Antibody Fv design review: Myxococcia amino acid-binding protein

The target is an amino acid-binding protein from Myxococcia.

Target sequence: MFQKDIQLCVFLRNQVGKLAEVCDLLGSRGVNIRALNVSPGPDFGVMRMVVDEAGRAEAALEEQGLPFLEVEVLTAELPNRPGMAARLGKKLSEAGVNIEYTFFSGGAPETTALMVFMVSDIEKALECLKDCSLE

Starting Fv, numbered sequentially along each chain: VH: QVQLQESGPGLVKPSETLSLTCTVSGYSDTRNTEFNWIRQPFGKGLEWMGYIRSYRRTVFNPSLKNRVTISRDTSKNQFSLKLSSVTAADTAVYYCARLVLTSYSWYWGQGTTVTVSS VL: DIQMTQSPSSLSASVGDRVTITCRASQDIGDNLNWYQQKPGKAPKLLIYYADSLQSGVPSRFSGSGSGTDYTFTISSLQPEDIATYFCQQTRKLPQTFGGGTKLEIK

Structure prediction before any mutation:
Amino acid sequence: MFQKDIQLCVFLRNQVGKLAEVCDLLGSRGVNIRALNVSPGPDFGVMRMVVDEAGRAEAALEEQGLPFLEVEVLTAELPNRPGMAARLGKKLSEAGVNIEYTFFSGGAPETTALMVFMVSDIEKALECLKDCSLE
Amino acid sequence: QVQLQESGPGLVKPSETLSLTCTVSGYSDTRNTEFNWIRQPFGKGLEWMGYIRSYRRTVFNPSLKNRVTISRDTSKNQFSLKLSSVTAADTAVYYCARLVLTSYSWYWGQGTTVTVSS
Amino acid sequence: DIQMTQSPSSLSASVGDRVTITCRASQDIGDNLNWYQQKPGKAPKLLIYYADSLQSGVPSRFSGSGSGTDYTFTISSLQPEDIATYFCQQTRKLPQTFGGGTKLEIK
Repeated sequence: MFQKDIQLCVFLRNQVGKLAEVCDLLGSRGVNIRALNVSPGPDFGVMRMVVDEAGRAEAALEEQGLPFLEVEVLTAELPNRPGMAARLGKKLSEAGVNIEYTFFSGGAPETTALMVFMVSDIEKALECLKDCSLE
Repeated sequence: QVQLQESGPGLVKPSETLSLTCTVSGYSDTRNTEFNWIRQPFGKGLEWMGYIRSYRRTVFNPSLKNRVTISRDTSKNQFSLKLSSVTAADTAVYYCARLVLTSYSWYWGQGTTVTVSS
Repeated sequence: DIQMTQSPSSLSASVGDRVTITCRASQDIGDNLNWYQQKPGKAPKLLIYYADSLQSGVPSRFSGSGSGTDYTFTISSLQPEDIATYFCQQTRKLPQTFGGGTKLEIK
């Protein structure tokens, strides 16, 4: 439900096809991308993802010399209904936890969505969400 | 301005462990960085030995398998190289190098010469 | 491992000449190629990254080109301060590998 997880940040030059190359690489190694976000930058884009097999993904990236970092993030499986992300965001804010960025993996209505949060204090975030029930 | 300085003994006996330290100075954000060790035998090409990144992830050149250890001491802004069971073939100039991943900027130290001799 | 074959191993040219150095990779490296300048007793200095992108602060007489397996480094008009050893580095696949270097001298 709420977990500490590892996000991979892959740094890609802003060129046509670079994202697809990374996705193809991971797919060829049996790695499923659970959530993905790509942010532009002047020289390099940042591909942020949570995967099902982090160790395998890292090995594939290293073999290809693709630069990446590991970042601790909060992951939440939330009901895919209106207002769920806002409720979680309010809870973190009330506990004094800053959200630097967030993204999610969408799904069919009334299913669960995986949300990824980069937060200022992940241990405090987990503590304040300990008794949280989202329906 | 970030600077890198290698330090360690210049002479190591065969079969011993070569140990080097790279000190990083200057003000910088280290979150998006990779620290590399690269060596150059005299009159020969450069050889990448390995790197260390955030969360202590390390990767080493397979040609040096089982002999290389790279570690990091963030409290001292240092990272270290250990190369075990050295031979004369390990005589080289050793460089530490920092890659800033968001700008693809490489910063190299001046290098330190290590001679392996009886 | 991806082998990088750099040529020539040494080169002599006059001030104002156009200088060309090549690197060939043993397999496609997708423009993941850097060019460095190294003067004796000094740290290597990055000049060109991703085959053709000029590093900030590097004079415009330096350029890179190429794709796939064949890459070229060019000095459009040689200056006296360009005396150095130049080498390429591929970063497509670990282990990263380097060309053997080209020693550049003034006639």

All structures here are modelled, so every effect on binding is a prediction rather than a measurement.

Carrying light-chain Y50→R, the Fv is predicted to attach to the target less firmly than the starting design. The replacement trades an aromatic ring in CDR-L2 for a flexible, positively charged side chain. Neither design settles into a reliable position on the target, so contacts cannot explain the difference. The starting design remains the parent, the best design so far and the base for the next variant.

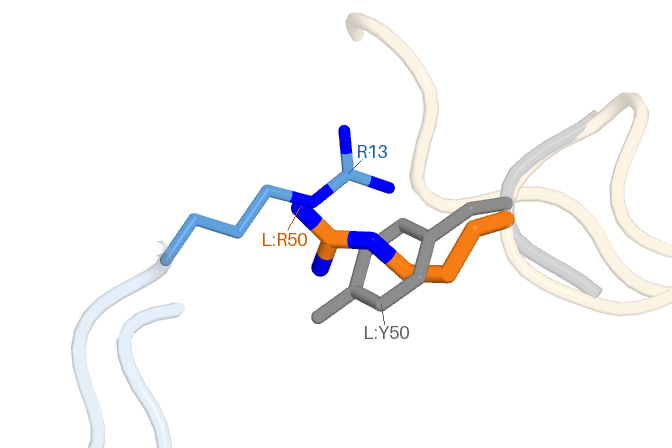
Light-chain Y50→R near target R13, with the parent laid onto the variant's pose, the old side chain in gray, the new one in orange and the target in blue. Throughout, dashed lines are the polar contacts of just the one model drawn; some don't hold up in repeat predictions, and the text doesn't count them.

The heavy-chain V100→D variant is predicted to be a stronger binder than the parent. The Fv can now be placed on the target, yet the new aspartate in CDR-H3 makes no consistent contact with it. The benefit may be indirect, with a charged side chain suiting the loop's shape or exposure to water better than a hydrophobic one. This variant becomes the parent.

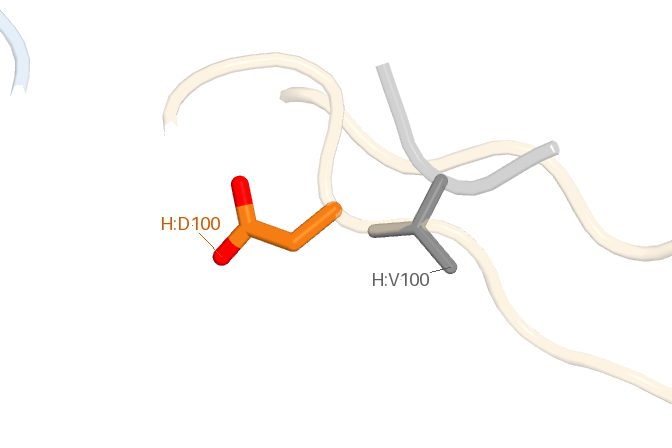
Heavy-chain V100→D, with no target residue near enough to draw.

The predicted affinity conferred by heavy-chain T102→R falls far below the parent's. In the parent, this CDR-H3 threonine rests against target F11, and its backbone hydrogen-bonds to the backbone of target D43 and F44. With arginine, the model finds no dependable binding mode. Backbone pairing requires a close approach, which a long, charged side chain probably obstructs.

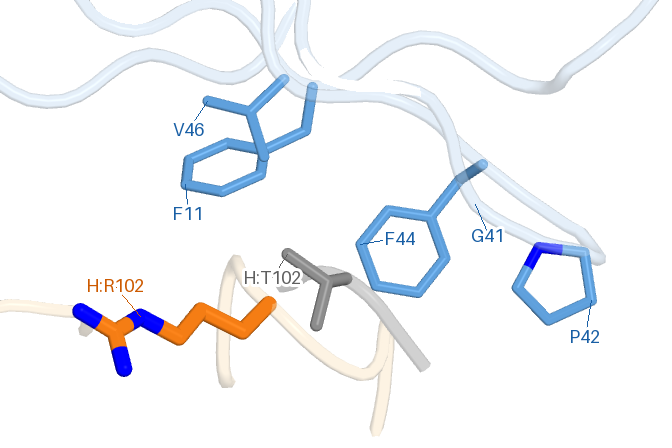
Heavy-chain T102→R among target F11, G41, P42, F44 and V46.

With heavy-chain Y55→L, the Fv is expected to hold the target less firmly. The CDR-H2 tyrosine lies against target V71, whereas the leucine variant cannot be placed reliably. Leucine is hydrophobic too, so the loss suggests that the reach or flat face of the ring matters here.

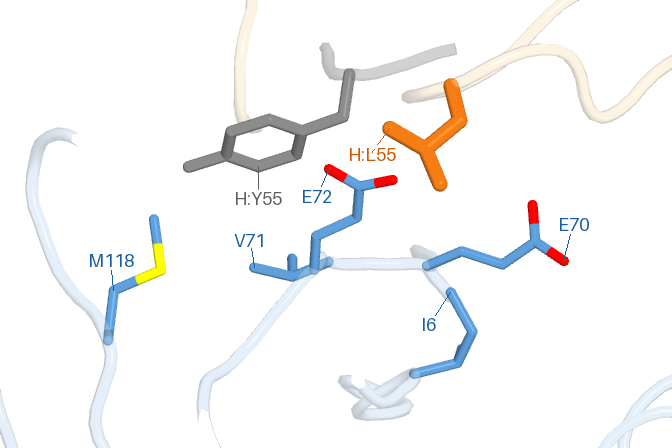
Heavy-chain Y55→L with target I6, E70, V71, E72 and M118.

Built from the same parent, the heavy-chain S54→T + light-chain Y50→F variant is the weaker binder in the prediction. The CDR-H2 serine only brushes target L69, and threonine brushes E70 as well. In CDR-L2, phenylalanine keeps the tyrosine's contact with target R13 and adds F44. Heavy-chain N32 also gains contact with target L69, and heavy-chain Y55 with target E70. However, heavy-chain T102 loses its backbone hydrogen bond to target F44. That loss may outweigh the added packing, although neither replacement can be singled out as its cause.

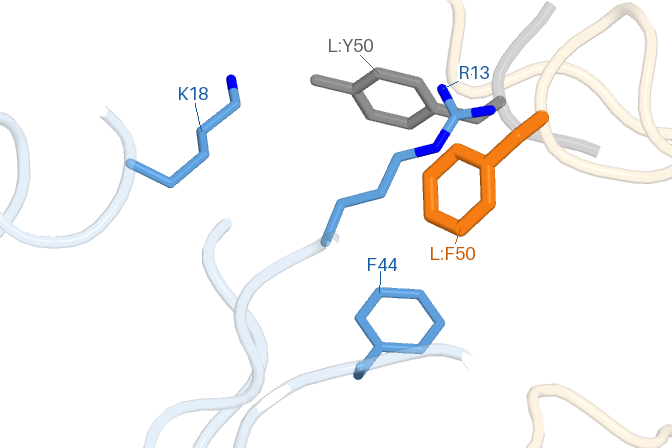
Light-chain Y50→F with target R13, K18 and F44.

The computed affinity with heavy-chain R57→D trails the parent's by a wide margin. The CDR-H2 arginine forms a salt bridge with target E62 and leans on F68, while the aspartate variant has no well-defined position. Reversing the charge likely turns attraction into repulsion at this acidic patch, and the shorter side chain also gives up reach.

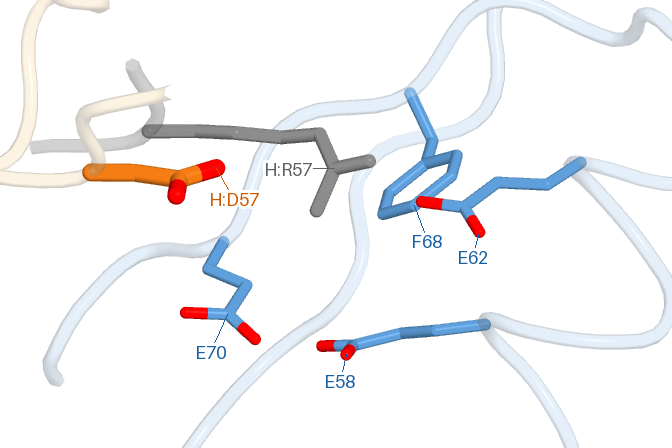
Heavy-chain R57→D with target E58, E62, F68 and E70.

Carrying heavy-chain L101→I + light-chain N32→L, the Fv is predicted to attach far less firmly. In the parent, the CDR-H3 leucine sits against target F11 and L69, and the CDR-L1 asparagine grazes target G65. The variant yields no trustworthy complex. Isoleucine branches closer to the backbone and may fit the hydrophobic surface poorly, but losing the polar asparagine could also be responsible.

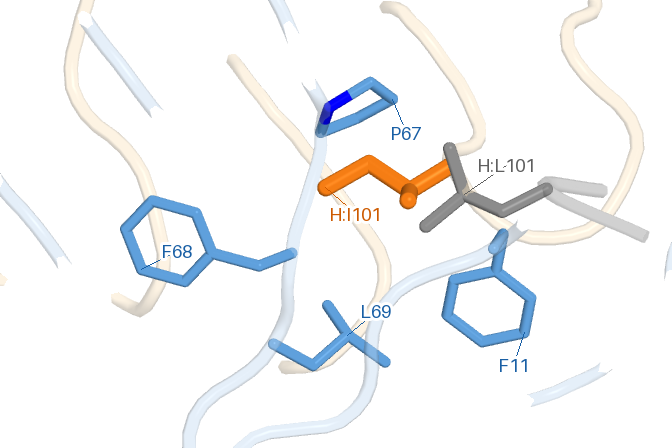
Heavy-chain L101→I with target F11, P67, F68 and L69.

The heavy-chain T33→K + heavy-chain R53→Y variant is modelled as a much weaker binder than the parent. The CDR-H1 threonine has only marginal contact with target L69. The CDR-H2 arginine does more, lying along target P67 and L69 and hydrogen-bonding to the backbone of F68. With both replaced, the Fv's position becomes uncertain. A rigid tyrosine may fail to reproduce the arginine's contacts, or lysine may sit badly beside the target's leucine.

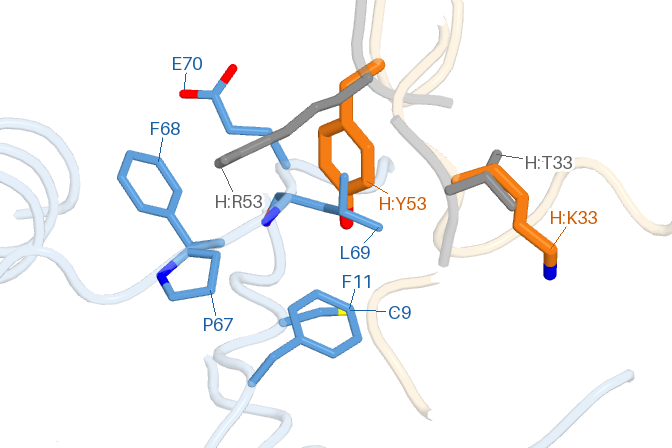
Heavy-chain T33→K + heavy-chain R53→Y laid onto the parent's pose, with target C9, F11, P67, F68, L69 and E70.

The affinity expected from heavy-chain R53→K + light-chain R92→K is far lower than the parent's. Both arginines hydrogen-bond to the target's backbone, the heavy-chain one at F68 and the light-chain one, in CDR-L3, at E63. The latter also rests on target Q64. The lysines preserve the charge but give no reliable binding mode. This suggests that arginine's broad, hydrogen-bonding guanidinium group matters at one or both sites.

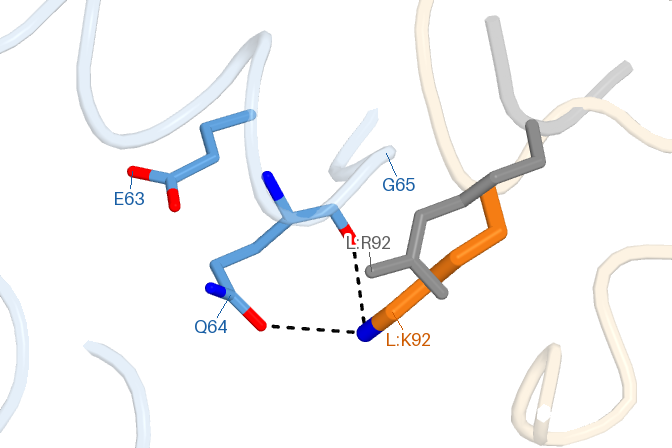
Light-chain R92→K with target E63, Q64 and G65.

With heavy-chain S54→K, the Fv is predicted to grip the target much less firmly. The serine scarcely meets target L69, yet lysine leaves the Fv without a settled position. The serine's contact alone does not explain so large a loss. The site may lack room for a long side chain or tolerate its charge poorly.

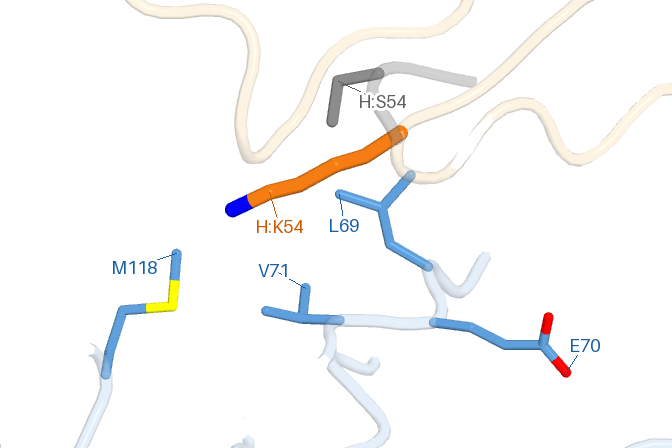
Heavy-chain S54→K laid onto the parent's pose, with target L69, E70, V71 and M118.

Set against the parent, the heavy-chain S103→N variant is by far the weaker predicted binder. The CDR-H3 serine nestles against target P42, and no dependable complex emerges with asparagine. The larger amide may disturb the backbone pairing of neighbouring heavy-chain T102.

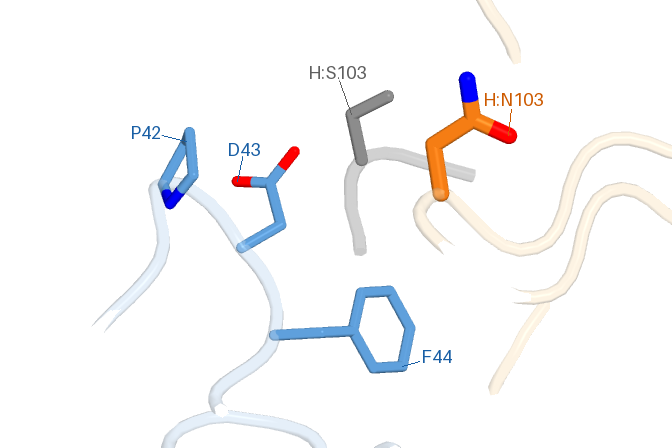
Heavy-chain S103→N with target P42, D43 and F44.

The predicted affinity conferred by heavy-chain N32→F far exceeds the parent's. The CDR-H1 asparagine contacts only target F11, whereas phenylalanine covers F11, V46 and L69. These strand residues form a hydrophobic patch, which an aromatic ring probably buries better than a polar amide does. Heavy-chain S54 and Y55 also settle against target L69, and heavy-chain R57 gains a salt bridge with target E70. Heavy-chain S103 loses its contact with target P42, and light-chain Y49 its hydrogen bond to target D43. The variant, which retains heavy-chain D100, becomes the parent.

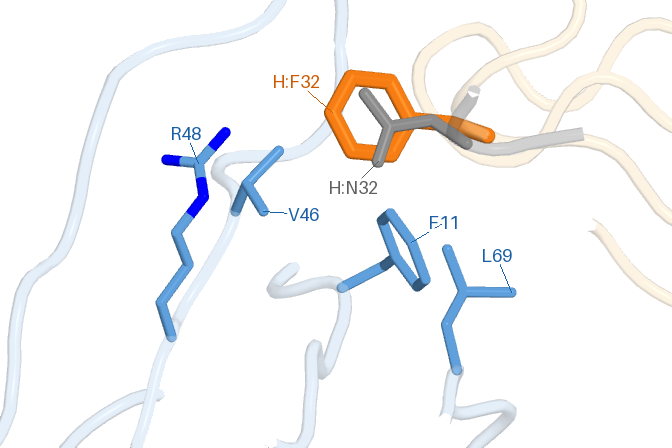
Heavy-chain N32→F with target F11, V46, R48 and L69.

Carrying light-chain G30→S, the Fv is expected to attach about as firmly as the new parent. Neither glycine nor serine at this CDR-L1 position consistently reaches the target. Light-chain R92 loses a hydrogen bond to target Q64, with little apparent net effect. The replacement is not carried forward.

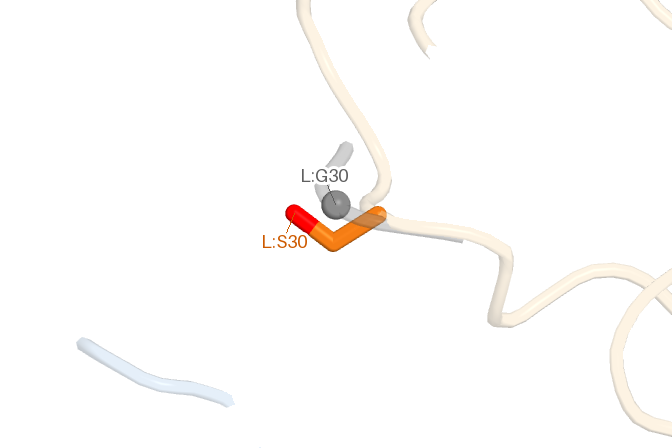
Light-chain G30→S, with no target residue near enough to draw.

The heavy-chain L101→D variant is computed to be a far weaker binder than the parent. In the parent, the leucine lies against target F11, P67 and L69. With aspartate, the Fv shifts and this position meets target V71 instead. Heavy-chain F32 leaves target F11 and V46, and heavy-chain R53 leaves target P67. New contacts form, from heavy-chain S54 to the backbone of target E70, heavy-chain Y55 to target I6 and heavy-chain L99 to target L69, but they do not appear to compensate. The cost of burying a charge on the hydrophobic patch is the likely cause.

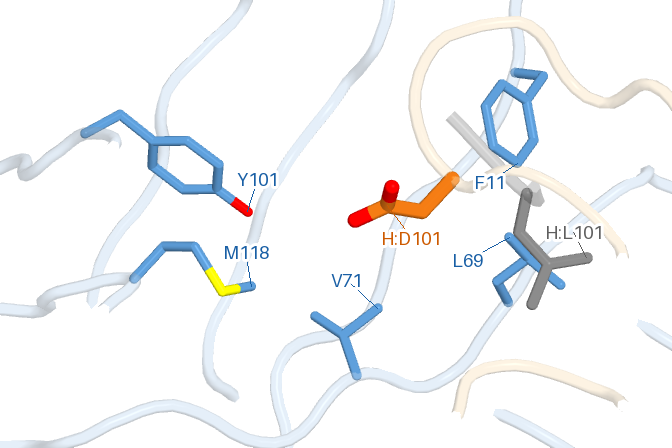
Heavy-chain L101→D, with the parent laid onto the variant's pose and target F11, L69, V71, Y101 and M118 drawn.

The modelled affinity with light-chain T91→H + light-chain L94→H exceeds the parent's. Both CDR-L3 positions only skim the target before and after, position 91 at target G65 and position 94 at target E62. Elsewhere, light-chain R92 gains a hydrogen bond to the backbone of target E63, heavy-chain S103 returns to target P42, and heavy-chain L101 loses target P67. The histidines' own contacts do not explain the gain. They may help position the arginine between them, but neither can be credited separately. Both are kept.

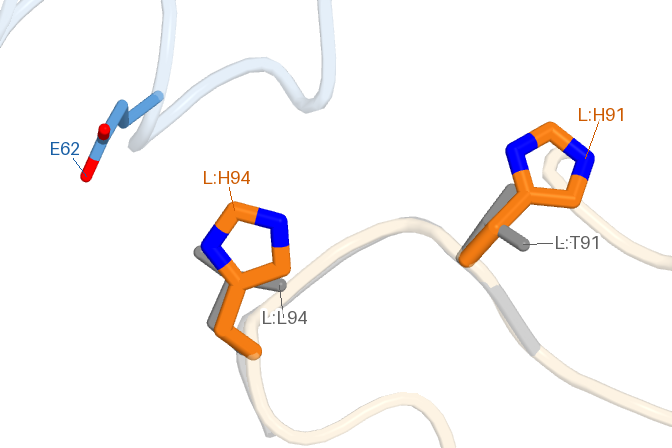
Light-chain T91→H + light-chain L94→H with target E62.

The best design overall carries heavy-chain V100→D + heavy-chain N32→F + light-chain T91→H + light-chain L94→H. It is predicted to bind far better than the starting Fv, and its interface is modelled with confidence.

Final Fv: VH: QVQLQESGPGLVKPSETLSLTCTVSGYSDTRFTEFNWIRQPFGKGLEWMGYIRSYRRTVFNPSLKNRVTISRDTSKNQFSLKLSSVTAADTAVYYCARLDLTSYSWYWGQGTTVTVSS VL: DIQMTQSPSSLSASVGDRVTITCRASQDIGDNLNWYQQKPGKAPKLLIYYADSLQSGVPSRFSGSGSGTDYTFTISSLQPEDIATYFCQQHRKHPQTFGGGTKLEIK

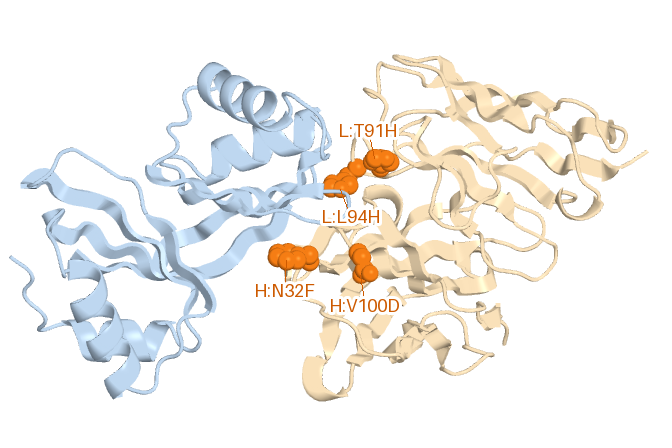
The whole final complex, with the target in pale blue, the Fv in pale orange and the side chains that differ from the start as orange spheres.

The predictions favor hydrophobic cover over the target's strands. In the final design, heavy-chain F32 lies on target F11 and V46, heavy-chain L101 on target F11, and heavy-chain Y55 on target L69, V71 and M118. Beside this patch, they favor compact side chains: heavy-chain S54 against target L69, heavy-chain S103 against target P42, and heavy-chain T102, whose backbone pairs with target D43 and F44.

Around that core, the predictions favor keeping the arginines. Heavy-chain R57 forms salt bridges with target E62 and E70, while heavy-chain R53 and light-chain R92 hydrogen-bond to the target's backbone at F68 and E63, respectively. Light-chain Y50 supplies a ring against target R13 and F44. Heavy-chain R31 pairs with target E100, heavy-chain Y104 rests on target F44 and light-chain S53 hydrogen-bonds to target R13, though these three positions are untested. Heavy-chain D100 and the light-chain H91 and H94 pair are also favored, despite little or no direct contact.

The predictions disfavor aspartate at heavy-chain 57 or 101, long positive side chains at heavy-chain 54 or 102, asparagine at heavy-chain 103 and leucine in place of the ring at heavy-chain 55. Even conservative replacements call for care, since exchanging both backbone-binding arginines for lysine sharply lowers the predicted affinity.